The target is antibiotic biosynthesis monooxygenase from Plesiomonas shigelloides.

Target sequence: MQDIYIATFIFQKKEYDGEFYALDDKIADYAKQSEGYLGDESYENPQTGQLINLYYWQGKQGMEDVIHNKLHGEAKSKQARWLNGYQVTISKLEAAYNDGVLPHPLAHIKPR

Starting antibody Fv, numbered sequentially along each chain: VH: QVQLQESGPGLVAPSQSLSITCTVSGFSLTKFYVNWVRQPPGKGLEWLGMIQNVGYIFYNSALKSRLSISKDNSKSQVFLKMNSLHTDDTARYYCARTSLSNLGYWGQGTTLTVSS VL: DIVLTQSPASLSASVGETVTITCRASGNIEHRLAWYQQKQGKSPQLLVYSAFALADGVPSRFSGSGSGTQYSLKINSLQPEDFGSYYCQHNYNFPLTFGGGTKLEIK

Modelled complex:
């Protein structure tokens, strides 16, 4: 039984172009096919315009493959062109609770 | 590899309901989104809706009151239902899996004729 | 809802010519535009995503461009297999609307 890992990305938009969206689309496809991928969520803060993306994996390997690809490729070398800042956090899931109403990548995870 | 196949009734009377099944293989419905698109004979493509991996559903605004999309992850099936059919609903109906945030893999489509 | 208007609705051209199809959005879609090709009797196929990027296996004679509300698909050195219908679609917000299509016929 492998731990669940969460990568949380917060981006402050400066200016996005077609190259940004094409790269983001490729990374999203890569993530969906990575080992242990459970799902992802995307939110926008309406007051700041920040994008918040959360990705979920069973086990660490798929997460590391995606982060390495995303952090080392063209996106990393060009982030100042598109972003006025970013934050990435890597977390290990301690517990998950729900009432069964919301669709969620971890909706089937039971507390221990 | 990635395959999608639509199956439906072919011919339905007006005012009745449509039910079409999209059977998928080569990928998991717990990881990817599936869209429905239709094309009336000799006309363009019309997006009908999408069901996401975790179950959120989005619909074409004009058809929302008549459409229902659902899925069964364990059977690898996605379902399209449409109520109150009329002849304008005659079309080829496609299901398609998202790739590159767009419709990258398509089924062959199934034809629905609405006729009295 | 965002409306996509394609022009021309139909177009005839000879093999070897260069053609351009345009797609105008009723609002800014921030490069969130795709192009599809549909050959007669077949399912559509993704050609271009994010306004300019070619899907895998698409020949380099195809190119997409544009920004904001104005986008184009260009086909250099038209080949016999390029005739058919072309559709733009946005994925900026829901619903994901298509353009009306452009029928490309070879003279």
């Amino acid at each position: 039984m492998q731990d669940i890992y969460i990568a949380t990305f917060i981006f402050q938009k400066k200016e996005y172009d077609g190259e940004f969206y094409a790269l983001d689309d490729k990374i999203a496809d890569y993530a969906k096919q990575s080992e242990g991928y459970l799902g992802d969520e995307s939110y926008e803060n309406p007051q700041t315009g920040q994008l918040i993306n959360l990705y979920y994996w069973q086990g660490k390997q798929g997460m590391e493959d995606v982060i390495h690809n995303k952090l080392h490729g063209e996106a990393k070398s060009k982030q100042a062109r598109w972003l006025n800042g970013y934050q990435v956090t890597i977390s290990k899931l301690e517990a998950a609770y729900n009432d069964g109403v919301l669709p969620h990548p971890l909706a089937h995870i039971k507390p221990r | 590899q990635v395959q999608l196949q639509e199956s439906g009734p072919g011919l339905v009377a007006p005012s009745q309901s449509l039910s079409i099944t999209c059977t998928v293989s080569g990928f998991s419905l717990t990881k990817f989104y599936v869209n429905w698109v239709r094309q009336p004979p000799g006309k363009g493509l019309e997006w009908l809706g999408m069901i996401q991996n975790v179950g959120y559903i989005f619909y074409n605004s004009a058809l929302k009151s008549r459409l229902s999309i659902s899925k069964d992850n364990s059977k690898s099936q996605v379902f399209l239902k449409m109520n109150s059919l009329h002849t304008d609903d005659t079309a080829r109906y496609y299901c398609a899996r998202t790739s590159l945030s767009n419709l990258g893999y398509w089924g062959q489509g199934t034809t629905l004729t609405v006729s009295s | 809802d965002i409306v996509l208007t394609q022009s021309p609705a139909s177009l005839s051209a000879s093999v070897g010519e260069t053609v351009t199809i345009t797609c105008r959005a009723s609002g800014n879609i921030e490069h969130r535009l795709a192009w599809y090709q549909q050959k007669q009797g077949k399912s559509p196929q993704l050609l271009v995503y994010s306004a300019f990027a070619l899907a895998d296996g698409v020949p380099s004679r195809f190119s997409g461009s544009g920004s904001g509300t104005q986008y184009s698909l260009k086909i250099n050195s038209l080949q016999p297999e390029d005739f058919g219908s072309y559709y733009c679609q946005h994925n900026y917000n829901f619903p994901l609307t298509f353009g009306g299509g452009t029928k490309l016929e070879i003279k």

All structures and binding effects here are computed estimates that would need confirming by experiment.

## Design 1: light-chain 52

The starting Fv is our template, and the first swap is light-chain F52H, replacing a phenylalanine that rests on target G18, E19 and A22. The binder bearing F52H is predicted to stick far less well than the template. It has no reliable bound structure to inspect, but I suspect this helical patch prefers a nonpolar partner to a polar imidazole.

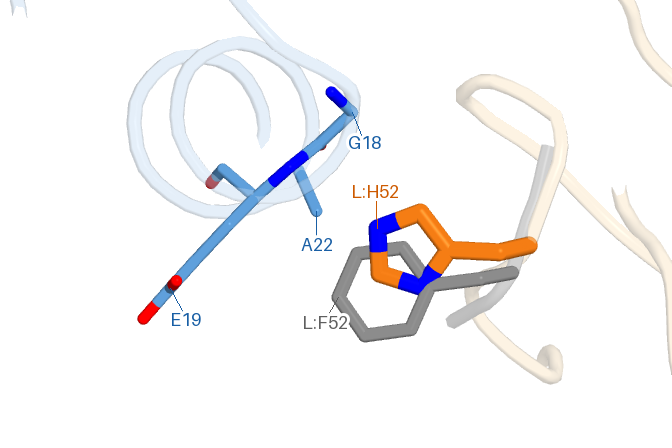
Light-chain F52H beside target G18, E19 and A22, with the old side chain gray, the new one orange and the target's residues blue. The close-ups each come from a single predicted structure, whose polar contacts are dashed; only those that persist from model to model count as bonds in the text.

## Design 2: heavy-chain 33 and 54

Heavy-chain Y33H and V54L go in together. The tyrosine only grazes target K32 and D40, while the valine lies against target P103, H104 and P105. On this prediction, the pair would make binding weaker. The histidine finds no lasting contact, and the leucine keeps target H104 and P105 but leaves P103. These small shifts don't clearly explain the loss, and either swap could be responsible.

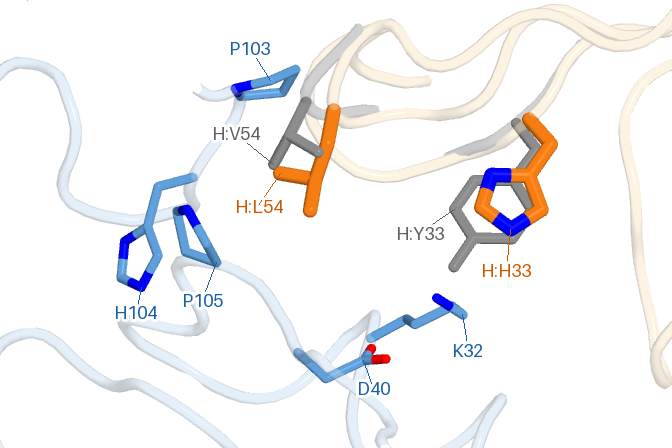
Heavy-chain V54L and Y33H with target K32, D40, P103, H104 and P105.

## Design 3: heavy-chain 55

Heavy-chain G55M adds a side chain where glycine just brushes target P103. The computed verdict is a probable large impairment. The binder no longer settles into a convincing position. Perhaps there is no room for methionine beside the target loop, or CDR-H2 needs a backbone shape that favors glycine.

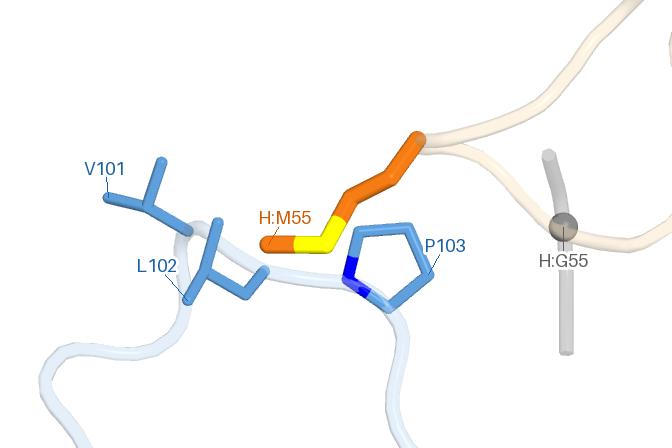
Heavy-chain G55M overlaid on the template's pose, near target V101, L102 and P103.

## Design 4: heavy-chain 55, light-chain 32

Heavy-chain G55W changes the same glycine near target P103, and light-chain R32N shortens an arginine lying against target Y21. If you make both swaps, predicted binding drops sharply. The docking is too uncertain to give contacts. Tryptophan could share methionine's problem with bulk, though losing the arginine may also matter.

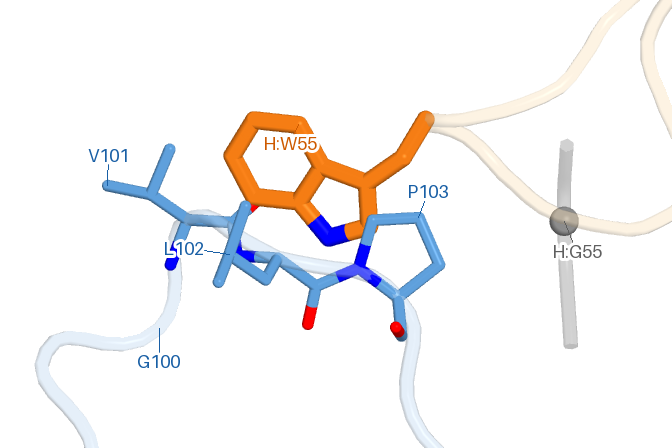
Heavy-chain G55W overlaid on the template's pose, near target G100, V101, L102 and P103.

## Design 5: light-chain 50

Light-chain S50E replaces a serine that nestles against target Y21 and A22 and hydrogen bonds to the target's A22 backbone and D25. This binder is expected to hold the target far more weakly than the template does. No dependable complex emerges. Glutamate probably overfills a tight space, and it would bring negative charge up to target D25.

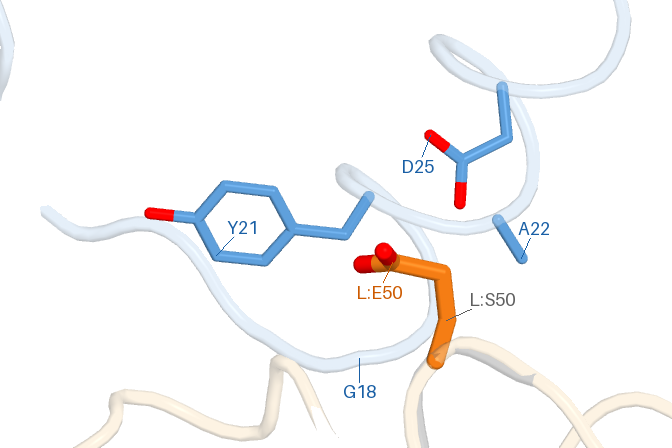
Light-chain S50E overlaid on the template's pose, with target G18, Y21, A22 and D25.

## Design 6: heavy-chain 101, light-chain 30

Heavy-chain S101H replaces a serine hydrogen bonded to target D25. Light-chain E30F replaces a glutamate that forms a salt bridge with target K13 and a hydrogen bond with target Y21. As modelled, these swaps would make binding much weaker. The bound orientation is unresolved. Phenylalanine cannot make the glutamate's polar bonds, and histidine may crowd the helix, but I can't separate the effects.

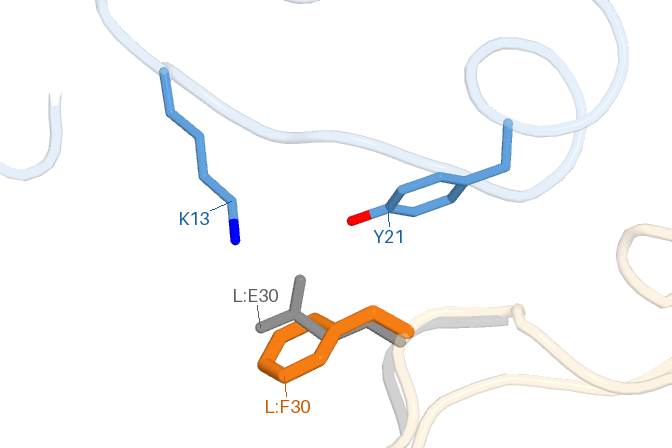
Light-chain E30F overlaid on the template's pose, with target K13 and Y21.

## Design 7: light-chain 31

Light-chain H31Y exchanges the ring that sits on target D17 and G18. The prediction is a probable improvement, and this design becomes the template. Tyrosine keeps those contacts and also reaches target Y21. Its larger ring likely covers the start of the helix more fully, where the target's glycine leaves the backbone accessible.

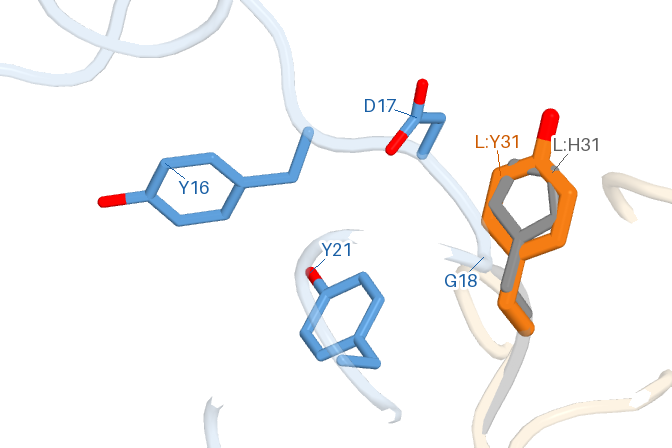
Light-chain H31Y with target Y16, D17, G18 and Y21.

## Design 8: heavy-chain 56, light-chain 32

Heavy-chain Y56F removes the hydroxyl from a ring resting on target P103. Light-chain R32S removes an arginine that, in this template, both lies on target Y21 and forms a salt bridge with target D25. Make these swaps and computed binding falls a long way. There is no trustworthy placement to examine. I suspect the arginine, since serine has neither its reach nor its charge, but that swap is not isolated.

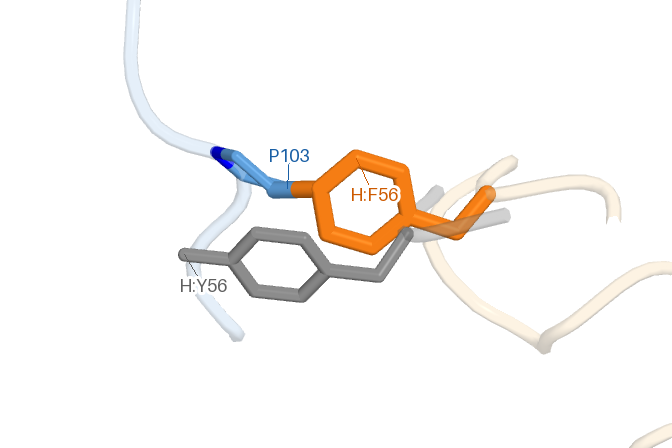
Heavy-chain Y56F beside target P103.

## Design 9: heavy-chain 56, light-chain 52

Heavy-chain Y56K and light-chain F52M replace two rings, the first on target P103 and the second on target G18, E19 and A22. The resulting binder is predicted to stick about as well as the template, which stays unchanged. Lysine makes no persistent contact, and methionine touches only target G18. Neither ring seems indispensable, and methionine may serve where histidine did not because it is nonpolar.

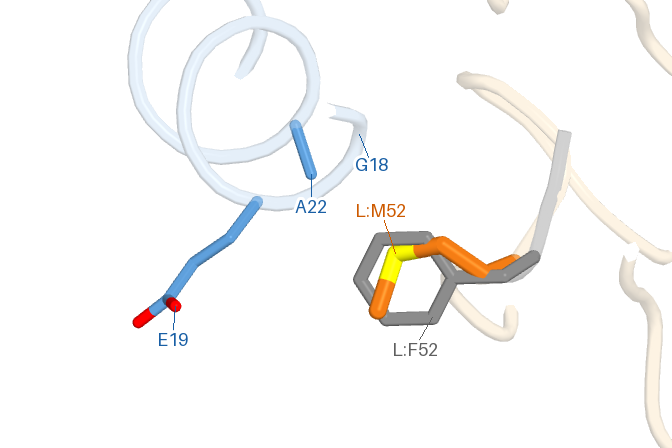
Light-chain F52M with target G18, E19 and A22.

## Design 10: heavy-chain 56, light-chain 30 and 31

Heavy-chain Y56R, over target P103, comes with light-chain E30D and Y31H. The glutamate engages target K13 and Y21, and the light-chain tyrosine covers target D17, G18 and Y21. By this estimate, the combination would weaken binding. Yet each new residue keeps its predecessor's partners, so the contacts don't explain it. Undoing the favorable swap of design 7 plausibly contributes, even though histidine reaches target Y21 here.

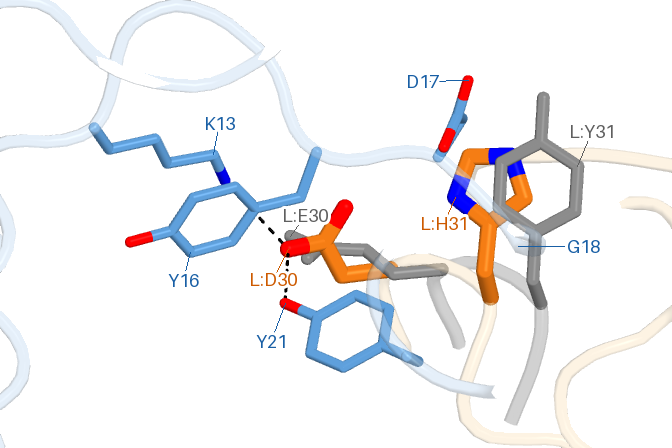
Light-chain Y31H and E30D with target K13, Y16, D17, G18 and Y21.

## Design 11: light-chain 30, 31 and 94

Light-chain E30D and Y31H again alter the residues facing target K13, D17, G18 and Y21, now joined by light-chain F94H, whose phenylalanine has no stable target contact. The modelled result is a probable severe impairment. The aspartate and its neighboring histidine keep the old contacts, and light-chain H94 stays unengaged. Nothing in these contacts accounts for a larger loss than in design 10.

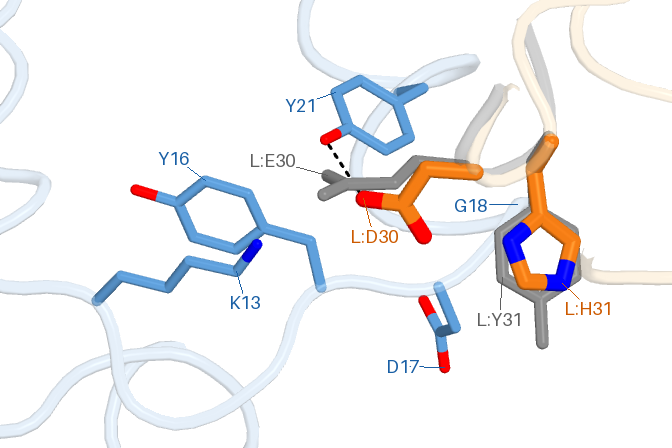
Light-chain Y31H and E30D facing target K13, Y16, D17, G18 and Y21.

## Design 12: light-chain 31, 49 and 50

The swaps are light-chain Y31D, Y49K and S50R. The first tyrosine covers target D17, G18 and Y21, the second, a framework residue, leans on target A22 and D25, and the serine hydrogen bonds to target D25 and the backbone of target Y21 and A22. If you make all three, expected binding goes steeply down. No credible binding mode remains. Aspartate may be repelled by target D17, and arginine, despite complementing target D25 in charge, is probably too large for the serine's niche.

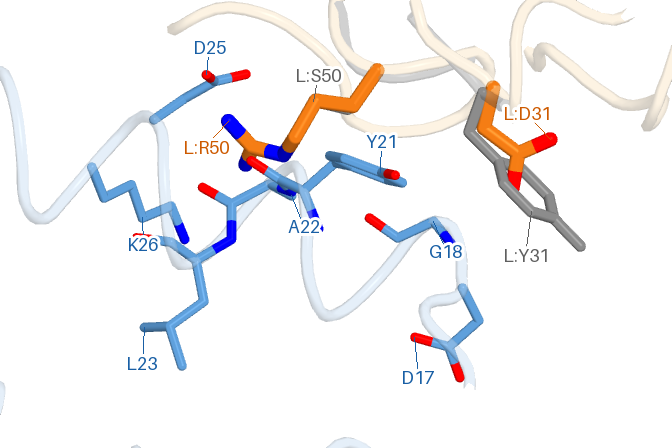
Light-chain S50R and Y31D overlaid on the template's pose, with target residues including D17, Y21, A22 and D25.

## Design 13: heavy-chain 33 and 101, light-chain 32

Heavy-chain Y33L and S101H accompany light-chain R32N. The tyrosine has no settled contact, while the serine and arginine both bond to target D25, and the arginine also meets target Y21. This binder is predicted to stick far worse than the template. Its position on the target is uncertain. Disturbing the bonds to target D25 from both chains at once is a plausible cause.

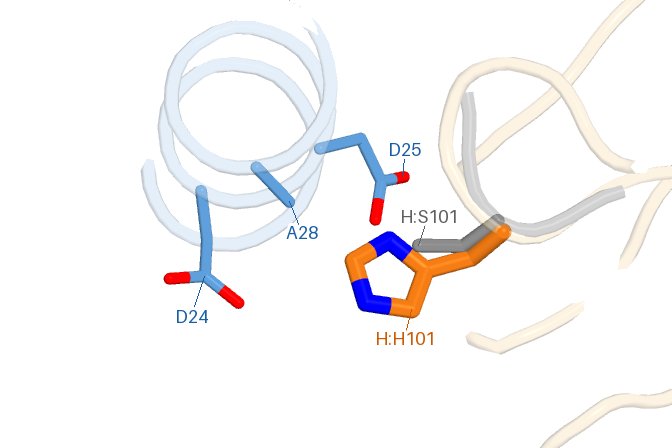
Heavy-chain S101H overlaid on the template's pose, with target D24, D25 and A28.

## Design 14: heavy-chain 100, light-chain 52

Heavy-chain L100F changes a leucine that fits against target D25, K26 and D29, with its backbone hydrogen bonded to the last. Light-chain F52D changes the ring on target G18, E19 and A22. On this prediction, binding would be far weaker. The complex is poorly defined. Aspartate near target E19 should be unfavorable, consistent with a nonpolar preference there, and the rigid phenylalanine may not fit the leucine's space.

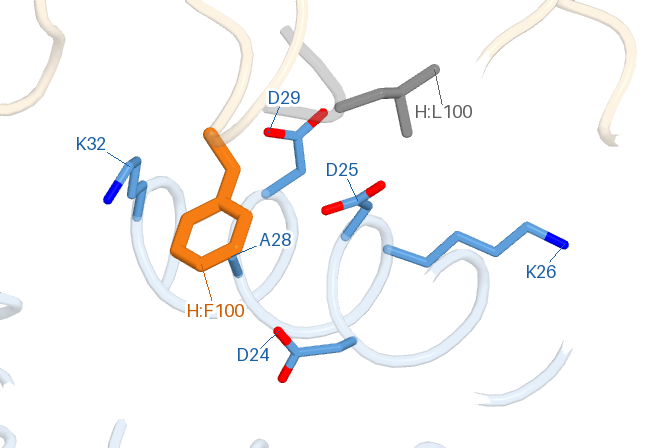
Heavy-chain L100F overlaid on the template's pose, with target residues including D25, K26 and D29.

## Design 15: light-chain 30 and 31

Light-chain E30M and Y31R replace the glutamate bonded to target K13 and Y21 and the tyrosine over target D17, G18 and Y21. The calculation points to a probable major impairment. It gives no clear docking. Removing an acid and adding a base makes CDR-L1 more positive near target K13, and likely sacrifices both the salt bridge and the ring packing.

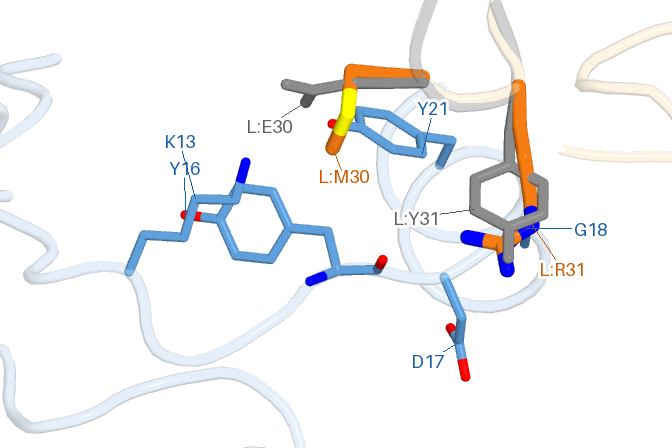
Light-chain Y31R and E30M overlaid on the template's pose, with target K13, Y16, D17, G18 and Y21.

## Design 16: heavy-chain 31 and 56

Heavy-chain K31R and Y56W replace a lysine lying on target Y37 and the tyrosine on target P103. Make both and predicted binding goes up, so they join the template. Arginine keeps target Y37 and adds hydrogen bonds to the backbone of target K32 and S34. Tryptophan stays on target P103 and hydrogen bonds to its backbone, while heavy-chain F32 gains contact with target Q33. Both new side chains seem to place donors well for backbone carbonyls, though neither can be credited alone.

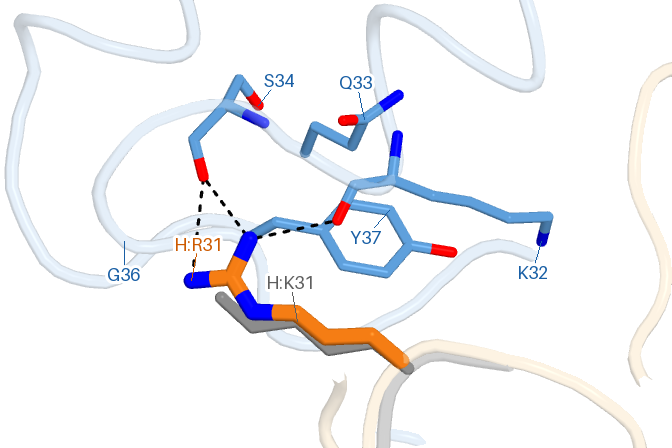
Heavy-chain K31R with target K32, Q33, S34, G36 and Y37.

## Design 17: heavy-chain 32 and 33, light-chain 52

Heavy-chain F32Q and Y33D come with light-chain F52I. The heavy-chain phenylalanine touches target K32 and Q33, the tyrosine skims target K32 and D40, and the light-chain phenylalanine now touches only target G18. The binder bearing these swaps is predicted to stick better than the template, and replaces it.

Aspartate forms a salt bridge with target K32, glutamine lies against that same lysine, and isoleucine keeps target G18. Elsewhere, heavy-chain L100 regains packing against target D29, and heavy-chain V54 loses target P103. The salt bridge is my favored explanation, but the swaps are only tested together.

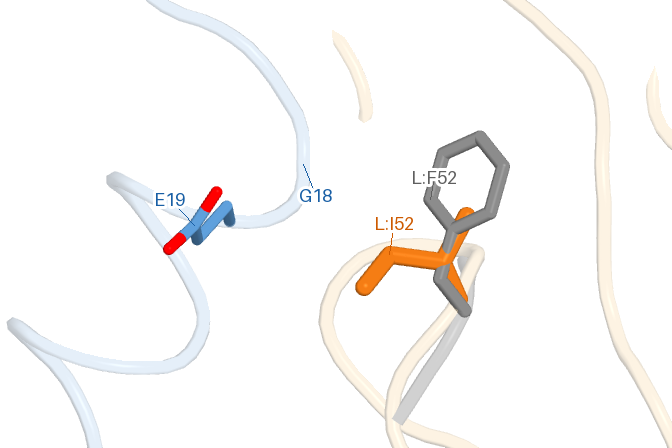
Light-chain F52I with target G18 and E19.

## What this target wants

Design 17 is the best overall, with a confidently modelled interface and far better predicted binding than the start. It carries heavy-chain K31R, F32Q, Y33D and Y56W, and light-chain H31Y and F52I.

Final sequence: VH: QVQLQESGPGLVAPSQSLSITCTVSGFSLTRQDVNWVRQPPGKGLEWLGMIQNVGWIFYNSALKSRLSISKDNSKSQVFLKMNSLHTDDTARYYCARTSLSNLGYWGQGTTLTVSS VL: DIVLTQSPASLSASVGETVTITCRASGNIEYRLAWYQQKQGKSPQLLVYSAIALADGVPSRFSGSGSGTQYSLKINSLQPEDFGSYYCQHNYNFPLTFGGGTKLEIK

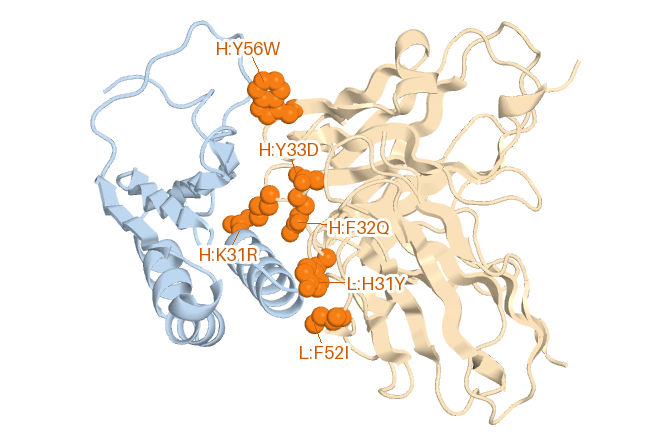
The final complex, with the target pale blue, the binder pale orange and side chains that differ from the start as orange spheres.

The predictions favor a close fit along the target helix bearing Y21, D25 and D29. Small hydroxyl side chains at light-chain S50 and heavy-chain S99 and S101 bond to its aspartates, light-chain R32 supplies a countercharge, and heavy-chain L100 and light-chain Y49 pack alongside. Near target G18, they favor tyrosine at light-chain 31 and a nonpolar residue, not necessarily aromatic, at light-chain 52.

Around that core, the best model pairs acids at light-chain 30 and heavy-chain 33 with target K13 and K32. Heavy-chain R31 and W56 combine packing with hydrogen bonds to the target backbone. These preferences rest on combined swaps, so they are less certain individually.

The single swaps argue against methionine in place of heavy-chain G55, glutamate at light-chain 50 and histidine at light-chain 52. More broadly, the predictions favor keeping the small positions small and preserving the partners of target D25 and K13.